Engineer: Which surface of the target, a bacterial head-tail adaptor protein, does this nanobody cover?

Target: MAEPFIDPALFAEFNNVQIQIVRDGQGTDNGRGVKKPGAPVVVLELQGAQEWELSESDTQGLTGEEIRLMKKVRMNAYYPELTEKMTAIVDGVEHNIVLAGHDGSKSCSLLTLRRVKG

Starting nanobody: QVQLVESGGGLVQPGGSLRLSCAASGFTRRFGAFGWFRQDPGKEREFVAALSLLFGTTAYADSVKGRFTISRDNAKNTLYLQMNNPKPEDTAVYYCARSETVNPRRNAGDYEYWGQGTQVTVSS

Structure prediction before any mutation:
């Protein structure tokens, strides 16, 4: 019996998440060399980004508790401007961006995220 | 340790004003939502107002719209409830709450962190 084929488009539809990417806005210098960040800026919002399978390399060296905080998200395109200094909000919940990566052909961004606790 | 501490409660005359404060400390998350709830003895907590820490959007209970304003000091991790034109039915213990999610929520069960409460009494 051949293995059942699962249409990747149908699989992707089941794993849809809402995501916003946020950076600090341009801050002001307080005159003492300490820069305060400005109000947060949503630089990207997608309604249909896809939760993606974590690889073994994504979880290497992590405890089970740490892995439960991890999430990988496939974007609808390649966004080279996204950085690990930014914040991801996935279905309303704050995550650190551990890796702002991409697929091999740079057709889409692949974000490895860790949920912020507390 | 995370902490929410309300202050500014007390006795106020009808038609006056009072400003409640909620000092937040120890939170690792930068984003989420704040809420104000209130409670009479023997009753469930009632939603008053909420503010998204990301979008800046607000929600208000119909009973307080136009009279109360929720706001936040961007430089301090402090939430405010400005109570203008209070009525005797606004008498209650007021609680500050914080949610992990960024949308302003009306249900008390959606909030993970709570303060100790501050009493507001509107004379009749």
């Amino acid at each position: 019996m051949a293995e059942p084929f699962i249409d990747p488009a149908l699989f992707a539809e089941f794993n849809n998440v809402q995501i916003q990417i946020v950076r600090d806005g341009q801050g002001t210098d307080n005159g003492r060399g300490v820069k305060k960040p400005g109000a947060p800026v949503v630089v990207l919002e997608l309604q249909g980004a896809q939760e993606w399978e974590l690889s073994e390399s994504d979880t290497q060296g992590l405890t089970g508790e740490e892995i439960r905080l991890m999430k990988k998200v496939r974007m609808n395109a390649y966004y080279p401007e996204l950085t690990e200094k930014m914040t991801a909000i996935v279905d309303g919940v704050e995550h650190n961006i551990v890796l702002a990566g991409h697929d091999g052909s740079k057709s889409c961004s692949l974000l490895t995220l860790r949920r912020v606790k507390g | 340790q995370v902490q929410l501490v309300e202050s500014g409660g007390g006795l106020v005359q009808p038609g006056g004003s009072l400003r409640l404060s909620c000092a937040a400390s120890g939170f690792t998350r930068r984003f989420g939502a704040f809420g104000w709830f209130r409670q009479d003895p023997g009753k469930e907590r009632e939603f008053v107002a909420a503010l998204s820490l990301l979008f800046g959007t607000t929600a208000y209970a119909d009973s307080v719209k136009g009279r109360f304003t929720i706001s936040r000091d961007n430089a301090k991790n402090t939430l405010y409830l400005q109570m203008n034109n209070p009525k005797p039915e606004d008498t209650a213990v007021y609680y500050c709450a914080r949610s992990e999610t960024v949308n302003p929520r009306r249900n008390a069960g959606d909030y993970e962190y709570w303060g100790q409460g501050t009493q507001v009494t509107v004379s009749s």

Analyst: It covers strands bearing Val22, Thr87, Ile89 and Glu94, the loop at Gly92, and the chain's end at Gly118. Numbering is sequential along each chain, with no antibody scheme. All structures and outcomes here are computed predictions, plausible but unverified by measurement.

Engineer: The first round mutates the binder's phenylalanine 31 to tyrosine and valine 102 to isoleucine. Does the modelled complex tighten or loosen?

Analyst: It loosens greatly, leaving no reliable pose. In the starting design, Phe31 in CDR1 lies against the target's Val22, Pro40, Thr87, Ile89 and Glu94, while Val102 in CDR3 meets Ile89 and Gly92. The contacts don't explain why such modest changes cost so much.

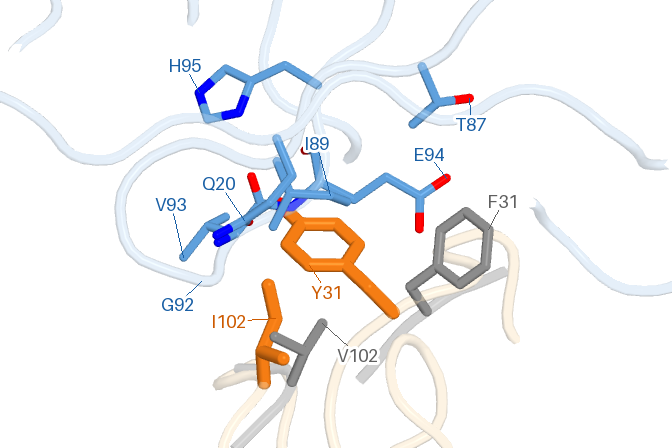
Tyr31 and Ile102 are overlaid on the earlier pose near target Ile89 and Glu94, with old side chains gray, new ones orange and target residues blue. Here and below, any dashes link polar atoms that lie close in one sampled model; the text counts only contacts that most of the models share.

Engineer: Is binding better after arginine 29 to phenylalanine and valine 102 to leucine?

Analyst: No, it's predicted to be far worse, with no dependable placement. Phenylalanine cannot make Arg29's side-chain hydrogen bond to the target's Val116 backbone, though leucine may also fit badly beside Ile89.

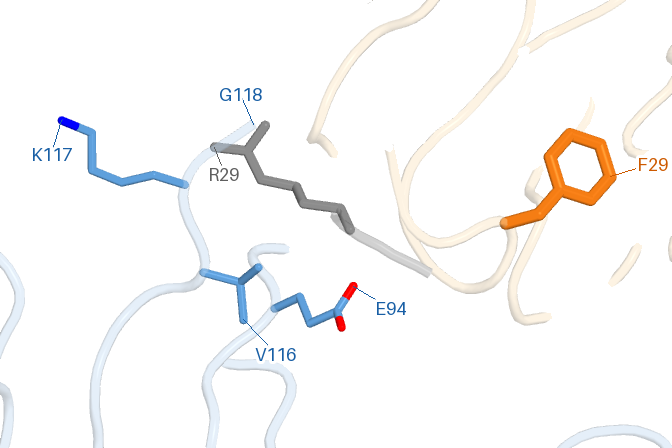
Arginine 29 to phenylalanine is overlaid on the earlier pose beside target Val116 and Gly118.

Engineer: Do arginine 29 to serine and proline 104 to leucine weaken the interaction?

Analyst: No, the modelled interaction tightens, and both enter the running best. Ser29 gives up the target's Val116 but adds a side-chain hydrogen bond to Gly118's backbone. The binder's Thr28 gains bonds to the Lys117 and Gly118 backbones, although Phe31 loses Ile89. A small side chain may let CDR1 settle against the chain's end. Position 104 makes no lasting contact either way, but an indirect contribution remains possible.

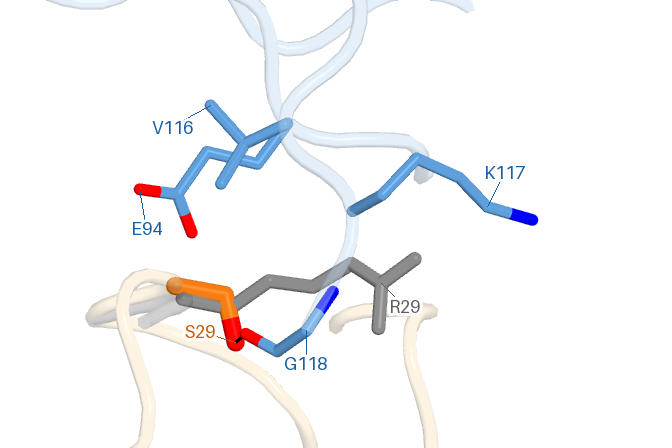
Arginine 29 to serine is shown beside target Val116, Lys117 and Gly118.

Engineer: Do phenylalanine 31 to tyrosine and threonine 101 to asparagine strengthen the binder's hold?

Analyst: Yes, predicted binding strengthens, and both carry forward. Tyr31 preserves the ring's contacts. Where Thr101 only grazes the target, Asn101 rests on Gly92 and hydrogen-bonds to Asp91's backbone, plausibly thanks to its longer polar side chain. Tyr31, part of the first round's losing pair, is tolerated in this setting.

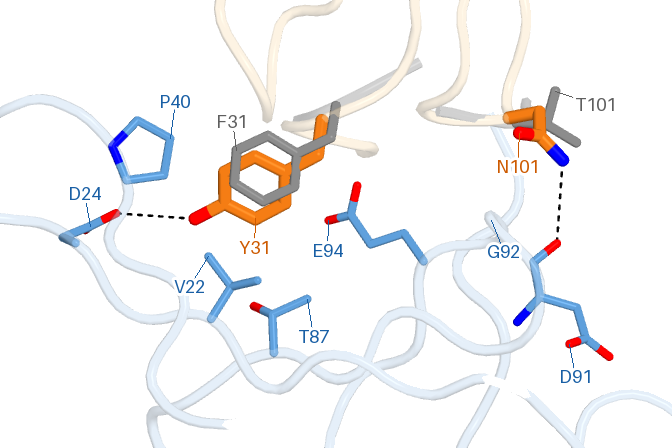
Tyr31 and Asn101 are shown with target Pro40, Asp91, Gly92 and Glu94.

Engineer: With arginine 30 to lysine and asparagine 101 to threonine, is the variant stronger or weaker than the running best?

Analyst: Weaker, the model predicts. Lys30 keeps the salt bridge to the target's Asp24 and the backbone bond to Glu94. Thr101 loses the Asp91 bond, the more visible cost, though lysine may contribute.

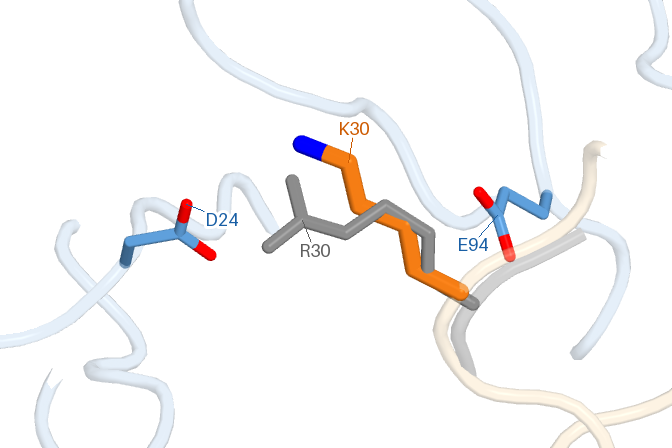
Arginine 30 to lysine is shown with target Asp24 and Glu94.

Engineer: Does the binder gain or lose affinity with tyrosine 31 to serine and tyrosine 113 to valine?

Analyst: It loses a great deal of predicted affinity, and its position becomes uncertain. Two rings disappear: one covering the target's patch around Pro40 and Thr87, the other, in CDR3, resting on Gly118. The smaller replacements probably leave gaps.

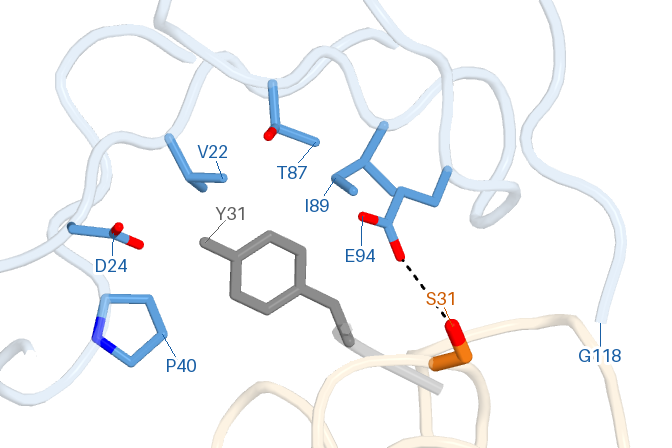
Tyrosine 31 to serine is shown near target Val22, Pro40 and Thr87.

Engineer: Do serine 29 to glycine and asparagine 101 to threonine tighten or loosen the complex?

Analyst: They loosen the modelled complex. Gly29 retains the backbone bond to the target's Gly118 but has no hydroxyl for the second bond. Thr101 again loses Asp91. Either loss could be responsible.

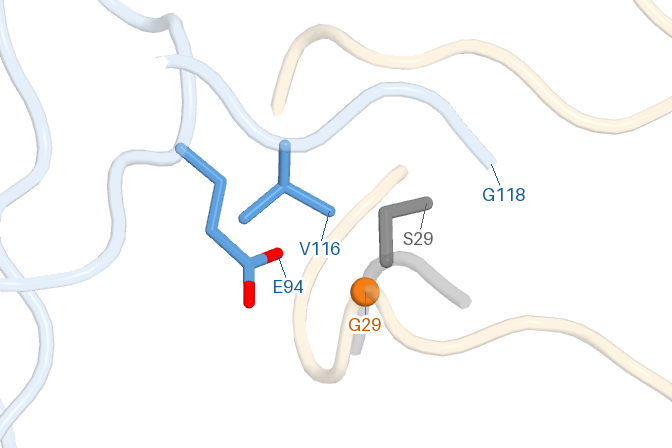
Serine 29 to glycine is shown beside target Val116 and Gly118.

Engineer: Is binding better after valine 102 to leucine and asparagine 103 to glutamine?

Analyst: No, the prediction is much worse, without a settled pose. Val102 shares a backbone hydrogen bond with the target's Gly92, which Asn103 only brushes. Both variants containing Leu102 fare badly, suggesting that valine's branching next to the backbone helps maintain this strand-like pairing.

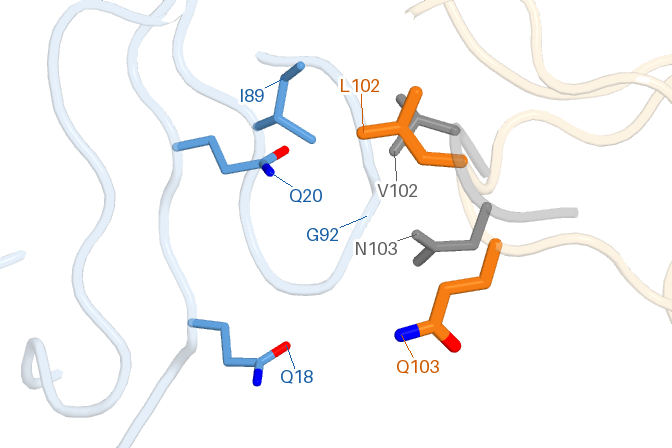
Leu102 and Gln103 are shown near target Ile89 and Gly92.

Engineer: Do serine 29 to asparagine and arginine 30 to lysine weaken the interaction?

Analyst: Yes, in the model they do. Asn29 touches the target's Gly118 but lacks serine's side-chain bond, and the binder's Tyr113 loses contact there. Lys30 again keeps its salt bridge, yet appears in another weaker variant, so charge alone may not replace arginine.

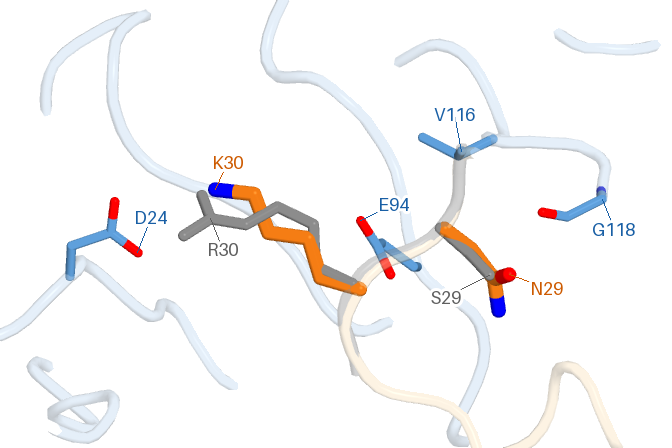
Asn29 and Lys30 are shown with target Asp24, Glu94 and Gly118.

Engineer: Do threonine 28 to phenylalanine and tyrosine 113 to threonine strengthen the hold?

Analyst: No, computed binding gets weaker. Phe28 has no hydroxyl to bond with the target's Lys117 and Gly118 backbones. Thr113 falls short of Gly118, and the binder's Val2 and Phe27 also lose it. Ser29's new contact with Val116 apparently cannot compensate.

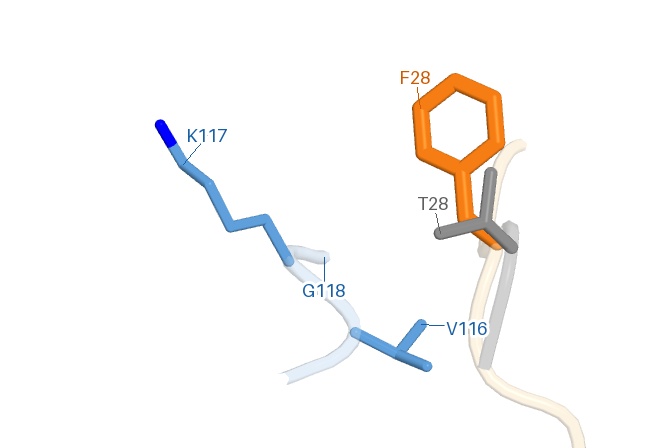
Threonine 28 to phenylalanine is shown beside target Lys117 and Gly118.

Engineer: Do serine 29 to arginine and tyrosine 31 to arginine make a stronger or weaker binder?

Analyst: A far weaker one is predicted, with no trustworthy pose. The starting design accommodates Arg29, so suspicion falls more on Arg31, which substitutes a flexible, charged chain for a ring on a largely nonpolar target patch.

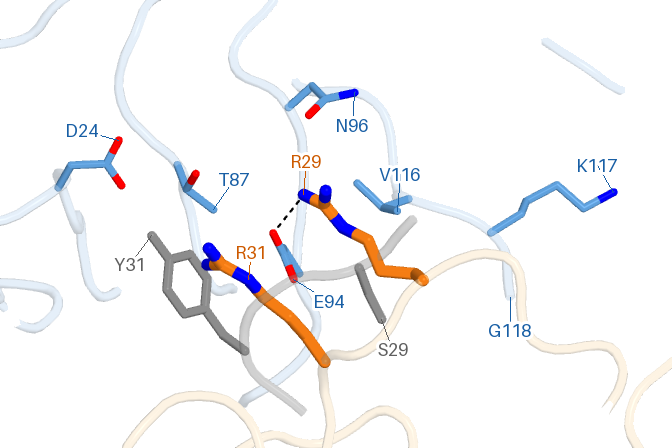
Arg29 and Arg31 are shown near target Thr87, Glu94 and Gly118.

Engineer: Is affinity gained or lost with threonine 28 to serine and valine 102 to tyrosine?

Analyst: Predicted affinity drops steeply, and no clear arrangement emerges. Ser28 retains the hydroxyl that threonine uses at the target's chain end. Tyr102 is the more drastic mutation and may be too bulky beside the target's Ile89 and Gly92.

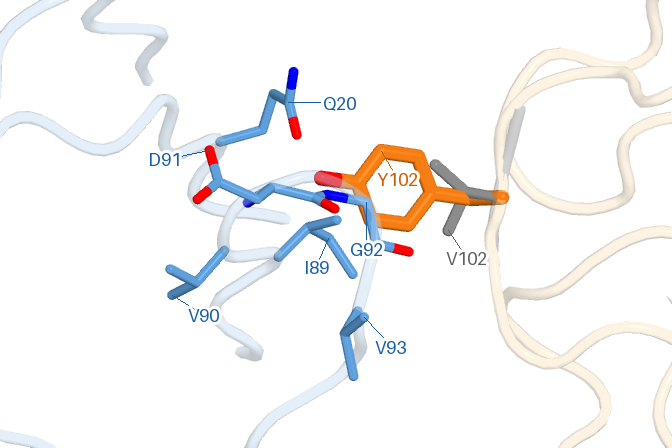
Valine 102 to tyrosine is overlaid on the earlier pose near target Ile89 and Gly92.

Engineer: In CDR2, do leucine 53 to threonine and leucine 54 to arginine tighten or loosen the complex?

Analyst: The modelled complex loosens sharply and has no convincing pose. Leu53 only skims the target's Pro40, but Leu54 sits against both Val22 and Pro40. Burying arginine's charge on those hydrocarbon side chains is probably costly.

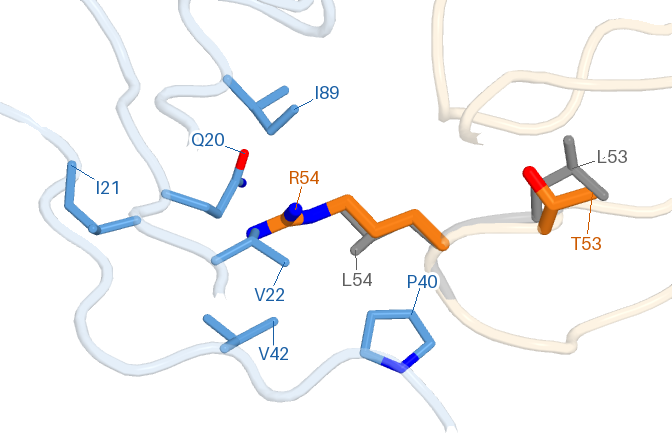
Thr53 and Arg54 are overlaid on the earlier pose near target Val22 and Pro40.

Engineer: Is binding better after serine 29 to glycine and phenylalanine 55 to leucine?

Analyst: Not better; it's predicted to be about unchanged, so the running best stays. Gly29 again loses a bond to the target's Gly118, and Leu55 loses phenylalanine's faint contact with Gln20. Unless the mutations offset each other, serine's hydroxyl is dispensable, which points to Thr101 in the earlier glycine round.

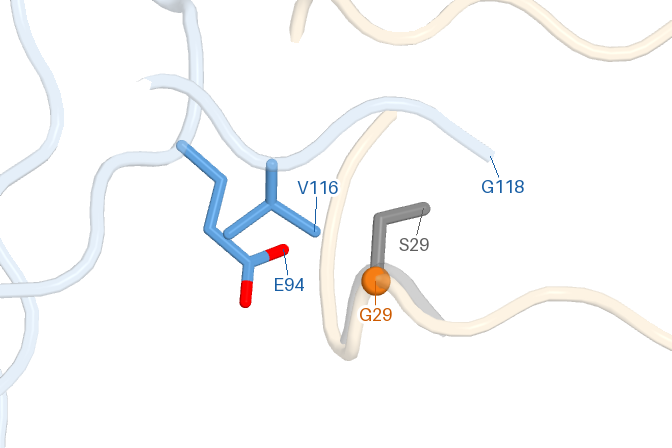
Serine 29 to glycine is shown with target Glu94 and Gly118.

Engineer: Do serine 29 to aspartate and tyrosine 113 to phenylalanine weaken the interaction?

Analyst: Yes, severely in the prediction. Asp29 puts a negative charge near the target's Glu94, and repulsion may displace CDR1: the binder's Phe27, Thr28 and position 29 all lose contacts with Gly118. Phe113 barely reaches that residue and may share the blame.

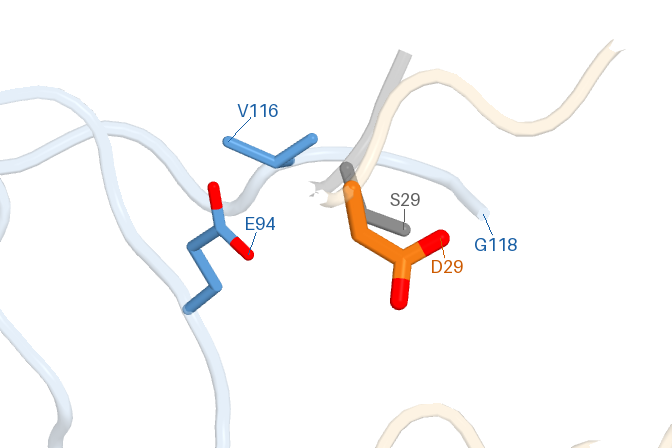
Serine 29 to aspartate is shown near target Glu94 and Gly118.

Engineer: Do tyrosine 31 to lysine and leucine 54 to phenylalanine strengthen the hold?

Analyst: No, expected binding is far weaker, and the pose is unresolved. Both original residues cover the target's Val22 and Pro40. Phe54 might crowd that patch, while Lys31 continues a pattern: every variant lacking a ring at 31 fares badly, though each carries another mutation.

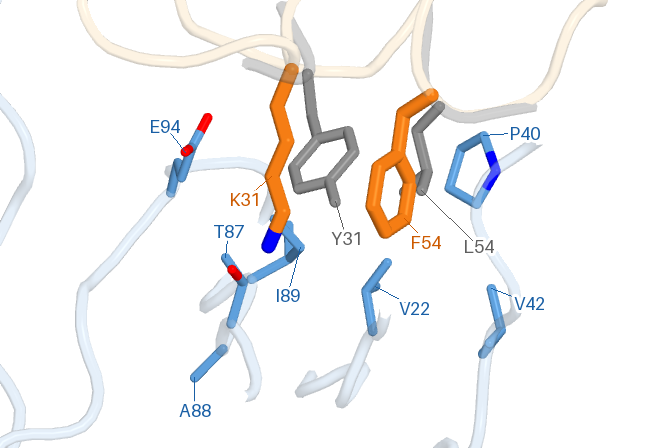
Lys31 and Phe54 are overlaid on the earlier pose near target Val22, Pro40 and Ile89.

Engineer: With phenylalanine 55 to asparagine and valine 102 to isoleucine, is the variant stronger or weaker?

Analyst: Stronger by prediction, and it becomes the running best. Ile102 keeps valine's branching and its contacts with the target's Ile89 and Gly92, while Asn55 makes no steady contact. The binder's Leu54 gains Ile89 as Tyr31 loses Val22, suggesting repacking that neither mutation alone can claim. Tyr31 and Ile102, so costly together in the first round, now coexist, so the surrounding sequence seems to matter.

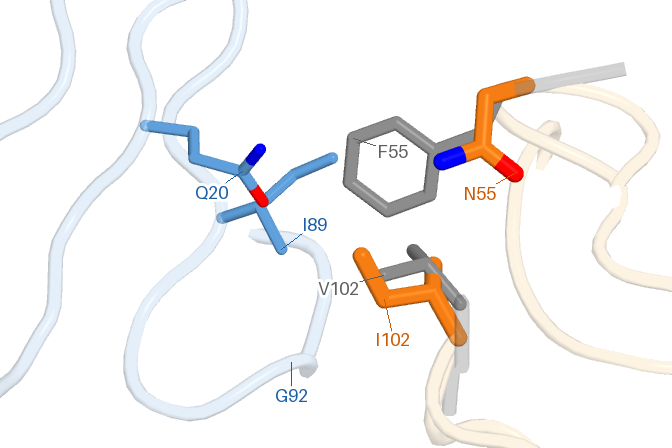
Asn55 and Ile102 are shown with target Gln20, Ile89 and Gly92.

Engineer: Which design is best overall?

Analyst: That one, predicted to bind far better than the start, with a confidently modelled interface. It carries Ser29, Tyr31, Asn55, Asn101, Ile102 and Leu104.

Final nanobody: QVQLVESGGGLVQPGGSLRLSCAASGFTSRYGAFGWFRQDPGKEREFVAALSLLNGTTAYADSVKGRFTISRDNAKNTLYLQMNNPKPEDTAVYYCARSENINLRRNAGDYEYWGQGTQVTVSS

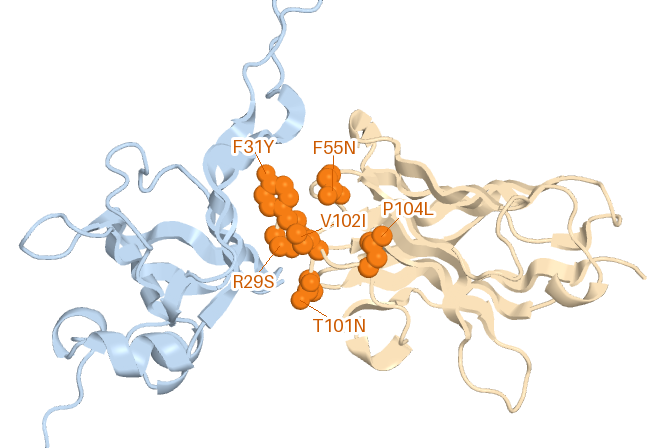
The whole complex shows the target in pale blue and the binder in pale orange, with side chains that differ from the start as orange spheres.

Engineer: What does this target want from a binder?

Analyst: The predictions favor an aromatic ring at binder position 31, leucine at 54 and valine or isoleucine at 102, covering the target's Val22, Pro40, Thr87 and Ile89. Around that core they favor Arg30 pairing with the target's Asp24, and Asn101 bonding to Asp91's backbone. The target's chain end suits Thr28, a small uncharged residue at 29, and Tyr113. The binder's Glu100 also forms salt bridges with Arg115 and Lys117 in the final model, though it is never varied. Position 55 appears tolerant.

Since mutations always come in pairs, individual effects remain inferences. The predictions argue against losing the ring at 31, positive charge at 31 or 54, aspartate at 29, and leucine or tyrosine at 102.